# A nanobody against a RelE/ParE family toxin

The binder covers a surface where helices meet a strand, mixing hydrophobic and charged side chains. That surface belongs to a bacterial RelE/ParE family toxin from a type II toxin-antitoxin system. All structures and binding effects here are inferred by computation, not observed.

Target: MKLLVTTTPEADAQIRTIDDWWRENRRASPDLFLDELSNAFEILARAPEIGRPYRRSPVHGTRRLLLRATRHHVYYVPGEHEVRVLAVWHGERGVGPPLMAK

Starting nanobody: QVQLVESGGGSVQAGGSLRLSCVASGDGYFSPFRGWFRQAPGKEREGVAALNIILQKYYYADSVKGRFTVSLDNAKNTVYLQMNSLKPEDTALYYCAASNSLRPSLLSESNMDYWGQGTQVTVSA

Predicted complex (target, then binder):
């Protein structure tokens, strides 16, 4: 069974910002970030337990999945019928993503 | 599976306007990429307009720029194609399509995963 993958408005904005940056700054592989992210969403739809627990989140059940090629993490909450993507965040930033409990 | 249902087609005189609707429903990953395609008699199907909901990017064929506008109603999961200043050459069967890919795509039908049945638009001289 394939779960519905949804994104928050915050995650959408982060995805746009990262994609803009990637296309401007990694011109040899301008599609790599979106391609890797698309593949990750497909994996999460079928195997939502693949990410690691992220205990620093105020949102219960938060997990994160590493995008190895682009060094970003996808922060998400698996549910019974959907996977809710909360953030997409570069792994080398000094502070984690702004996650909200509600 | 995702199901797409078009409506709003009809007949109009040149210079007129129509608004097409495409309602999406069903299970599975909801695609952020929605497109409108059209096929005139004796021609190959061509891309008209598209929207990537997550990226907030809009794409239009040169032949419709400035006349057609694609928009989204998130609450109803409905994508619209507002067609203004219609010309006889806009006469075609119009299809809604959607893709699971997050990559921005030009108006390429090979990238689409789901298709509607089409709605006819006829523009009289």
């Amino acid at each position: 069974m394939k779960l519905l993958v949804t994104t928050t408005p915050e995650a959408d904005a982060q995805i746009r910002t990262i994609d803009d940056w990637w296309r401007e700054n990694r011109r040899a592989s301008p599609d790599l970030f979106l391609d890797e992210l698309s593949n990750a969403f497909e994996i999460l739809a079928r195997a939502p337990e693949i990410g690691r627990p992220y205990r620093r989140s105020p949102v219960h059940g938060t997990r994160r999945l590493l995008l190895r090629a682009t060094r970003h993490h996808v922060y998400y909450v698996p549910g019974e019928h959907e996977v809710r993507v909360l953030a997409v965040w570069h792994g080398e930033r000094g502070v984690g993503p702004p996650l909200m409990a509600k | 599976q995702v199901q797409l249902v078009e409506s709003g087609g009809g007949s109009v005189q040149a210079g007129g306007s129509l608004r097409l609707s495409c309602v999406a429903s069903g299970d599975g990953y909801f695609s952020p990429f929605r497109g409108w395609f059209r096929q005139a008699p004796g021609k190959e199907r061509e891309g008209v307009a598209a929207l990537n909901i997550i990226l907030q990017k809009y794409y239009y064929a040169d032949s419709v720029k400035g006349r057609f506008t694609v928009s989204l109603d998130n609450a109803k999961n409905t994508v619209y194609l507002q067609m203004n200043s219609l010309k006889p050459e806009d006469t075609a069967l119009y299809y809604c399509a959607a893709s699971n890919s997050l990559r921005p795509s030009l108006l390429s039908e090979s990238n689409m995963d789901y298709w509607g049945q089409g709605t006819q638009v006829t523009v009289s001289a």

Numbering runs sequentially along each chain, without an antibody scheme. Changes are always to the binder, and each round is compared with the current lead, initially the starting nanobody.

## CDR3 and the toxin surface

Round 1. Does L102K leave the target bound more firmly?

Result: No, far less firmly, the prediction says. L102 rests against target L37, S38 and F41, with a backbone hydrogen bond to S38. The lysine variant cannot be placed reliably, probably because a charge suits this oily patch poorly.

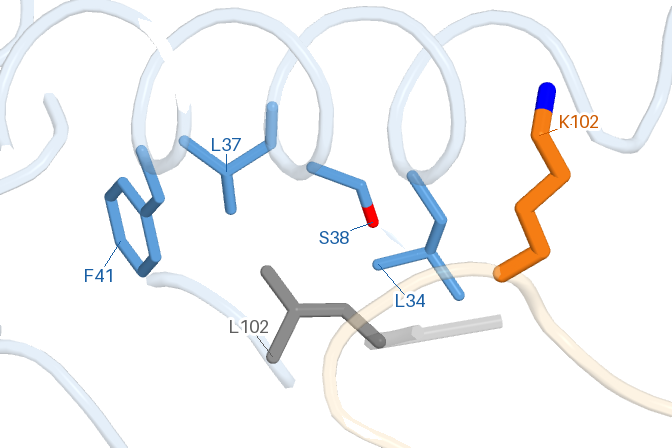
L102K, overlaid on the earlier pose, appears near target L37, S38 and F41, with the old side chain gray, the new orange and target residues blue. Only one of the repeated predictions is pictured each time, with dashes for its possible hydrogen bonds; the text follows the consensus of the predictions, so the two can differ.

Round 2. What does N100Q do to binding?

Result: Predicted binding is about unchanged, so N100 stays. Asparagine only grazes target K2 and E42. The longer glutamine hydrogen-bonds to K2, but binder Y29 loses contact with target V5, and there is no net benefit.

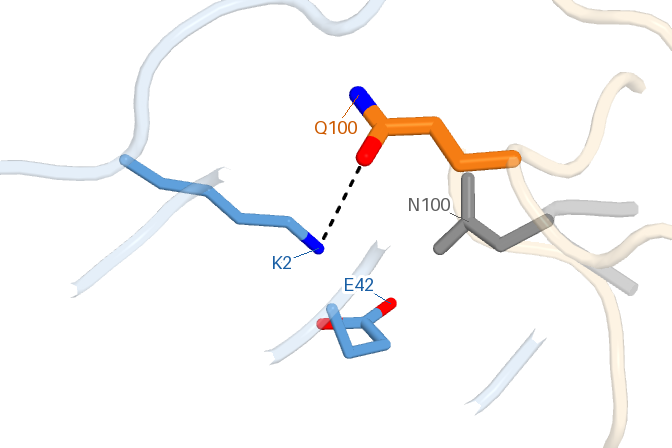
N100Q is shown with target K2 and E42.

## Across the three loops

Round 3. Would L55K+S101R+R103F make the binder worse or better?

Result: Far worse, as modelled. In the lead, L55 leans on target R16 and L34, S101 brushes S38, and R103 forms salt bridges with D31 and D35. No dependable pose emerges afterwards. Putting lysine beside an arginine and removing salt bridges could both hurt, but their effects are not separated.

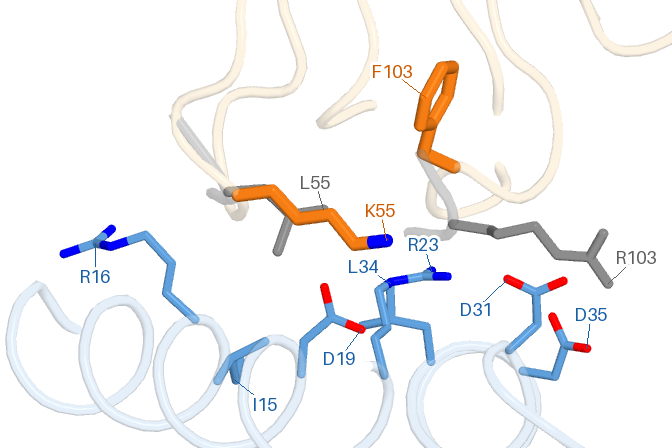
R103F and L55K are overlaid on the earlier pose near target R16, D31, L34 and D35.

Round 4. Is the target held more firmly with G28D+Y29H+I54L?

Result: No, the computed hold is much weaker. G28 originally skims target K2, L3 and L4, while Y29 touches V5 and F41. I54 sits against target D12 and I15 and hydrogen-bonds through its backbone to R16. The variant's placement is uncertain, and this round alone cannot assign blame.

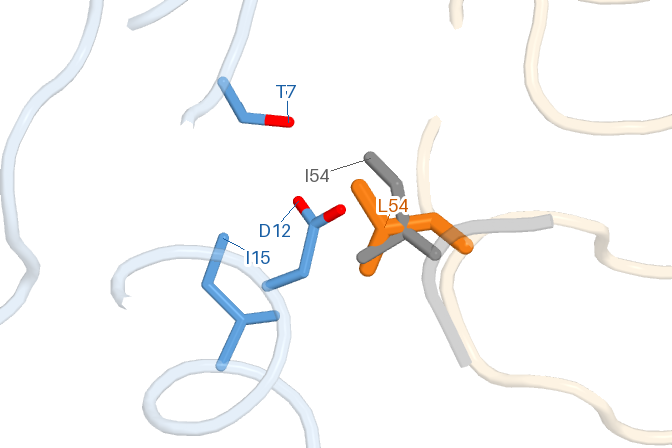
I54L is shown with target T7, D12 and I15.

Round 5. How does F33Y+N100D+P104S affect binding?

Result: Expected binding hardly moves, and the lead stands. Neither residue at 33 keeps a target contact, and D100 only grazes target S38. Serine gives up proline's packing against target R23 and L34, while binder F30 replaces Y29 against V5. The proline's contacts look dispensable.

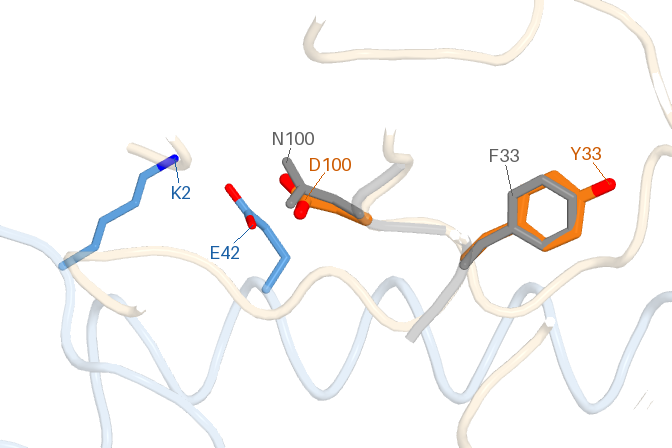
N100D and F33Y are shown with target K2 and E42.

## CDR2 and the charged helix

Round 6. Would I53R worsen or improve binding?

Result: Neither, by prediction, so it is not kept. Isoleucine has no stable contact, whereas arginine forms a salt bridge with target D12. The pose shifts, bringing binder I54, D113 and Y114 to target T7, K2 and L4 respectively. Binder Y29 leaves V5 and L55 leaves R16, so gains and losses may cancel.

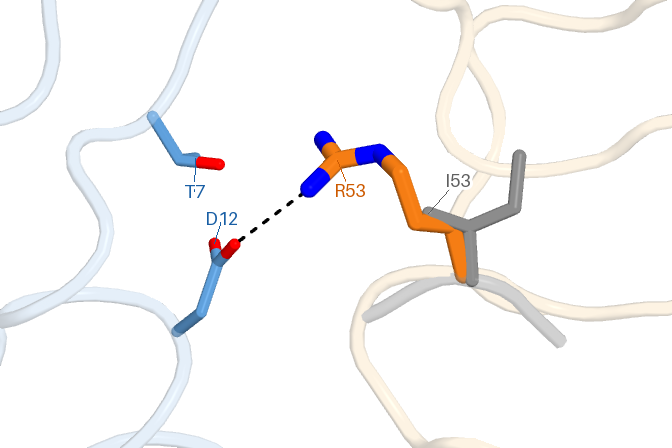
I53R is shown with target T7 and D12.

Round 7. Does P32V+N52H+K57R give a firmer hold?

Result: Yes, a firmer one is predicted, and all three changes enter the current lead. Positions 32 and 52 have no lasting target contact before or after. K57 pairs with target D19, close to the like-charged R23. Arginine remains near R23 but packs against it and bridges both D19 and D20. Binder L55 trades target R16 for D19, and Y29 loses V5. Arginine's broad charged group plausibly suits the neighbouring acids, though it is not tested alone.

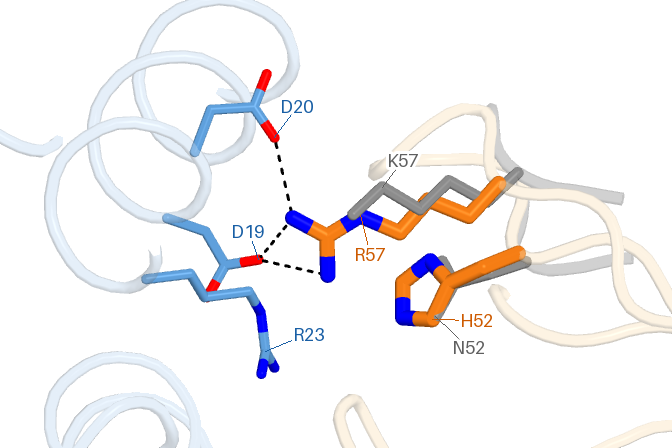
K57R and N52H are shown with target D19, D20 and R23.

Round 8. What effect does I54D+L55Q+R103N have on binding?

Result: It sharply impairs modelled binding, leaving no trustworthy pose. Polar groups replace I54, which lies against target D12 and I15, and L55, against D19 and L34. Asparagine removes the charge that pairs R103 with target D31 and D35. Aspartate might also repel D12, but any of these changes could contribute.

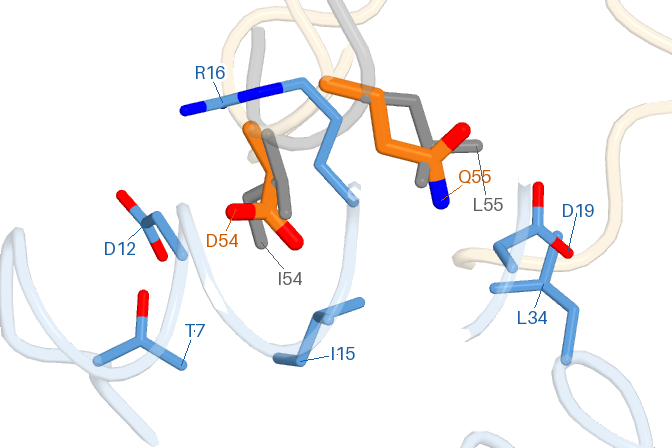
I54D and L55Q are overlaid on the earlier pose near target D12, I15, D19 and L34.

## CDR1 and the strand

Round 9. Would the binder be worse or better with G28M+F30Y+R103Y?

Result: Much worse, according to the computation. In the lead, G28 brushes target L4 and F30 lies against L4 and T6. The variant has no convincing placement. Extra bulk at the strand could matter, as could losing R103's salt bridges to target D31 and D35.

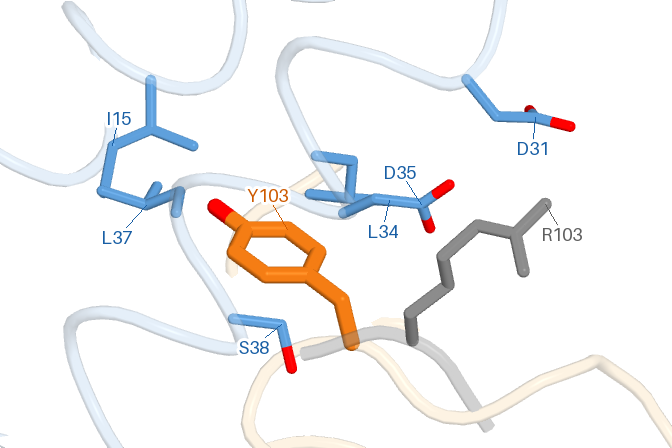
R103Y is overlaid on the earlier pose near target D31, L34 and D35.

Round 10. Does Y29R leave the target more firmly bound?

Result: Yes, predicted binding is firmer, and Y29R joins the current lead. Neither tyrosine nor arginine holds a target contact here, but binder D27 now rests on target L4. The benefit may come through the loop's shape, though the contacts do not establish this.

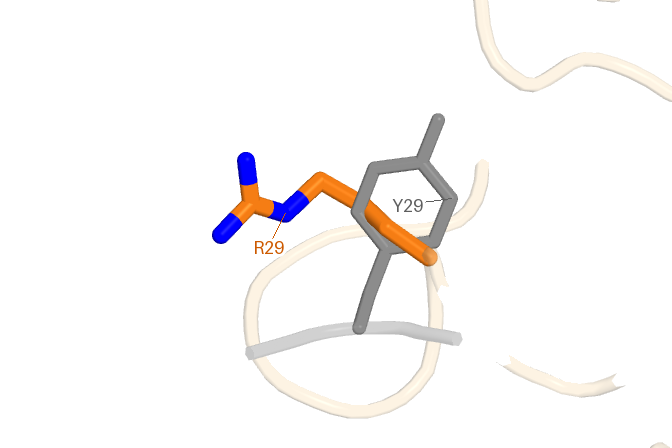
Y29R is shown, with no target residue close enough to draw.

## CDR2 and CDR3 on the helices

Round 11. What does P104E do to binding?

Result: It leaves expected binding roughly level and is not adopted. Glutamate keeps proline's contact with target L34 and adds a salt bridge to R23. It also approaches the negative target D31, which may offset that attraction.

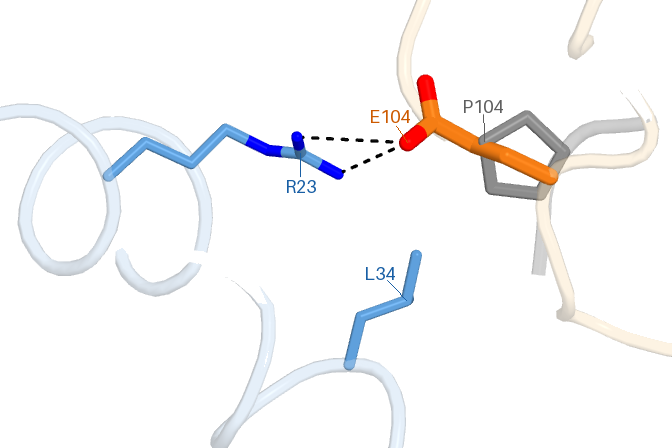
P104E is shown with target R23 and L34.

Round 12. Would D27L+I54Y+L55N make binding worse or better?

Result: Far worse, in the prediction. The lead has D27 on target L4, I54 on D12 and I15, and L55 on D19 and L34. The variant's position is unresolved. Tyrosine may be too bulky and asparagine too polar, and D27L may also play a part.

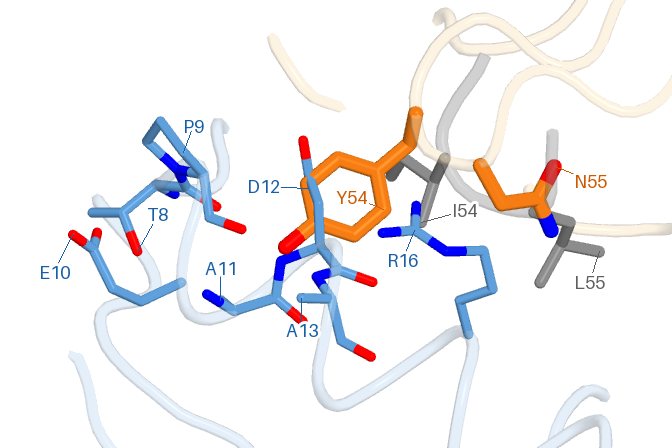
I54Y and L55N are overlaid on the earlier pose near target D12, A13 and R16.

Round 13. Is the hold firmer with I54S+S101N+P104A?

Result: No, it is computed to be far weaker. S54 hydrogen-bonds to target D12 but loses isoleucine's packing and backbone bond to R16. N101 turns a glancing contact with target S38 into a hydrogen bond, and A104 lets go of L34. Binder R103 gains packing on target D35, while L55 loses D19. The new hydrogen bonds apparently cannot repay the lost fit.

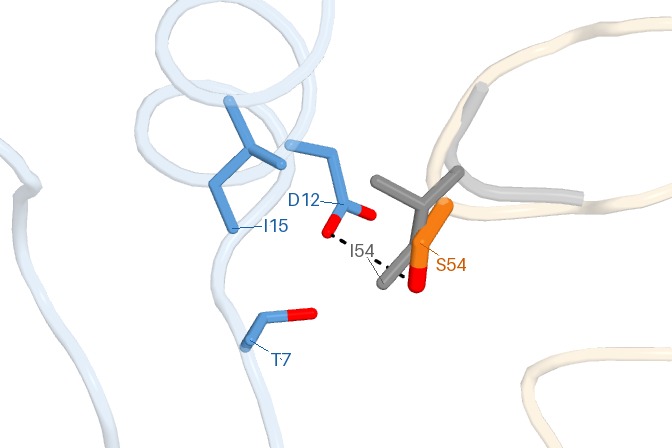
I54S is shown with target T7, D12 and I15.

Round 14. How does P104S alone affect binding?

Result: Modelled binding stays about the same, so proline remains. Serine loses the contact with target L34, while binder R103 settles against D35. As in rounds 5 and 11, proline seems replaceable.

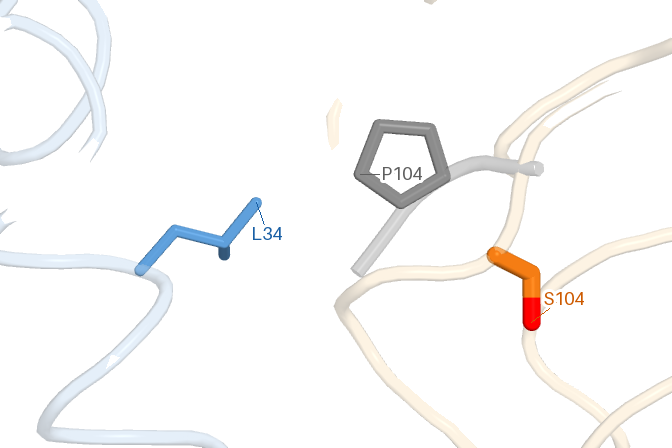
P104S is shown with target L34.

Round 15. Would L55G make the binder worse or better?

Result: Far worse, as predicted, with no reliable pose. Glycine removes the side chain that lies against target D19 and L34 and makes the backbone more flexible. Together with the combinations containing lysine, glutamine or asparagine here, this suggests a need for hydrophobic bulk.

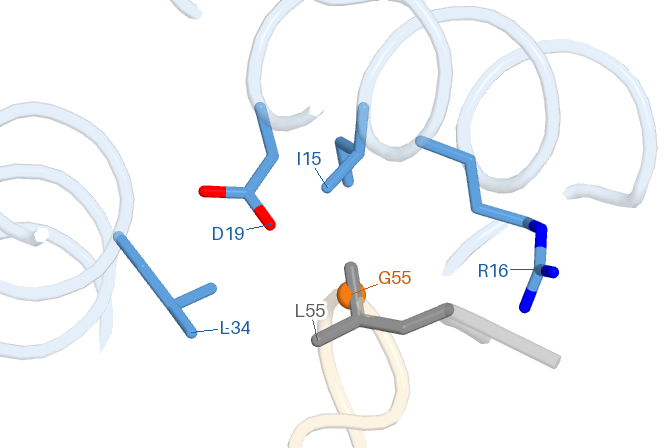
L55G is overlaid on the earlier pose near target I15, R16, D19 and L34.

Round 16. Does I54L alone hold the target more firmly?

Result: No, predicted binding drops steeply. Leucine keeps the packing on target D12 and I15 and the backbone bond to R16, so the contacts do not explain the loss. Isoleucine's branching close to the backbone may provide a fit that no tested substitute matches.

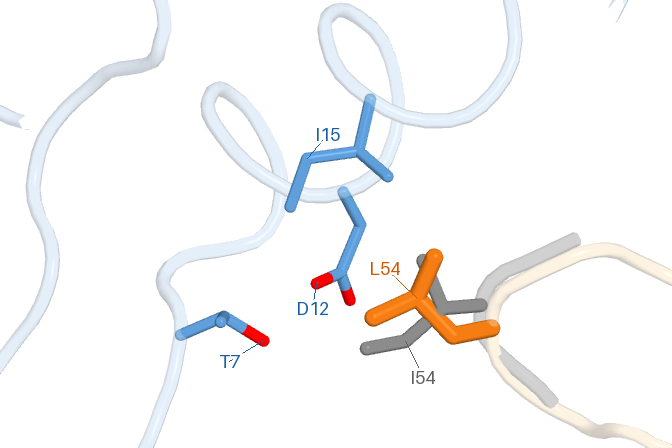
I54L is shown with target T7, D12 and I15.

## What the target wants

The best design carries Y29R+P32V+N52H+K57R. Its predicted binding is far better than the start's, with moderate confidence in the modelled interface.

Final nanobody: QVQLVESGGGSVQAGGSLRLSCVASGDGRFSVFRGWFRQAPGKEREGVAALHIILQRYYYADSVKGRFTVSLDNAKNTVYLQMNSLKPEDTALYYCAASNSLRPSLLSESNMDYWGQGTQVTVSA

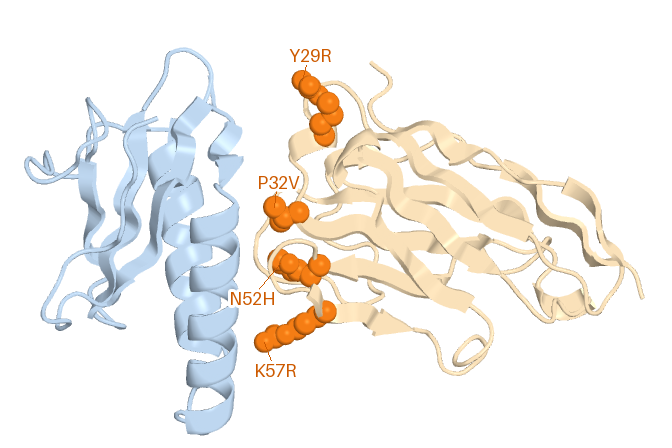
The final complex shows the target in pale blue, the binder in pale orange and side chains that differ from the start as orange spheres.

The predictions favor a hydrophobic core on the binder: isoleucine at 54 against target D12 and I15, leucine at 55 against D19 and L34, and leucine at 102 against L34, L37, S38 and F41. Single changes support each of these choices.

Around that core, they favor positive charges facing the target's acids, with R57 at D19 and D20 and R103 at D35, although both are judged only in combinations. Binder D27 and F30 cover the strand at target L4 and T6, and arginine is preferred to tyrosine at 29 despite making no steady contact. Positions 53, 100 and 104 tolerate some variation.

The predictions argue against adding charge at 102, stripping the side chain from 55 or reshaping 54, even to leucine. An extra hydrogen bond or salt bridge does not by itself promise better computed binding.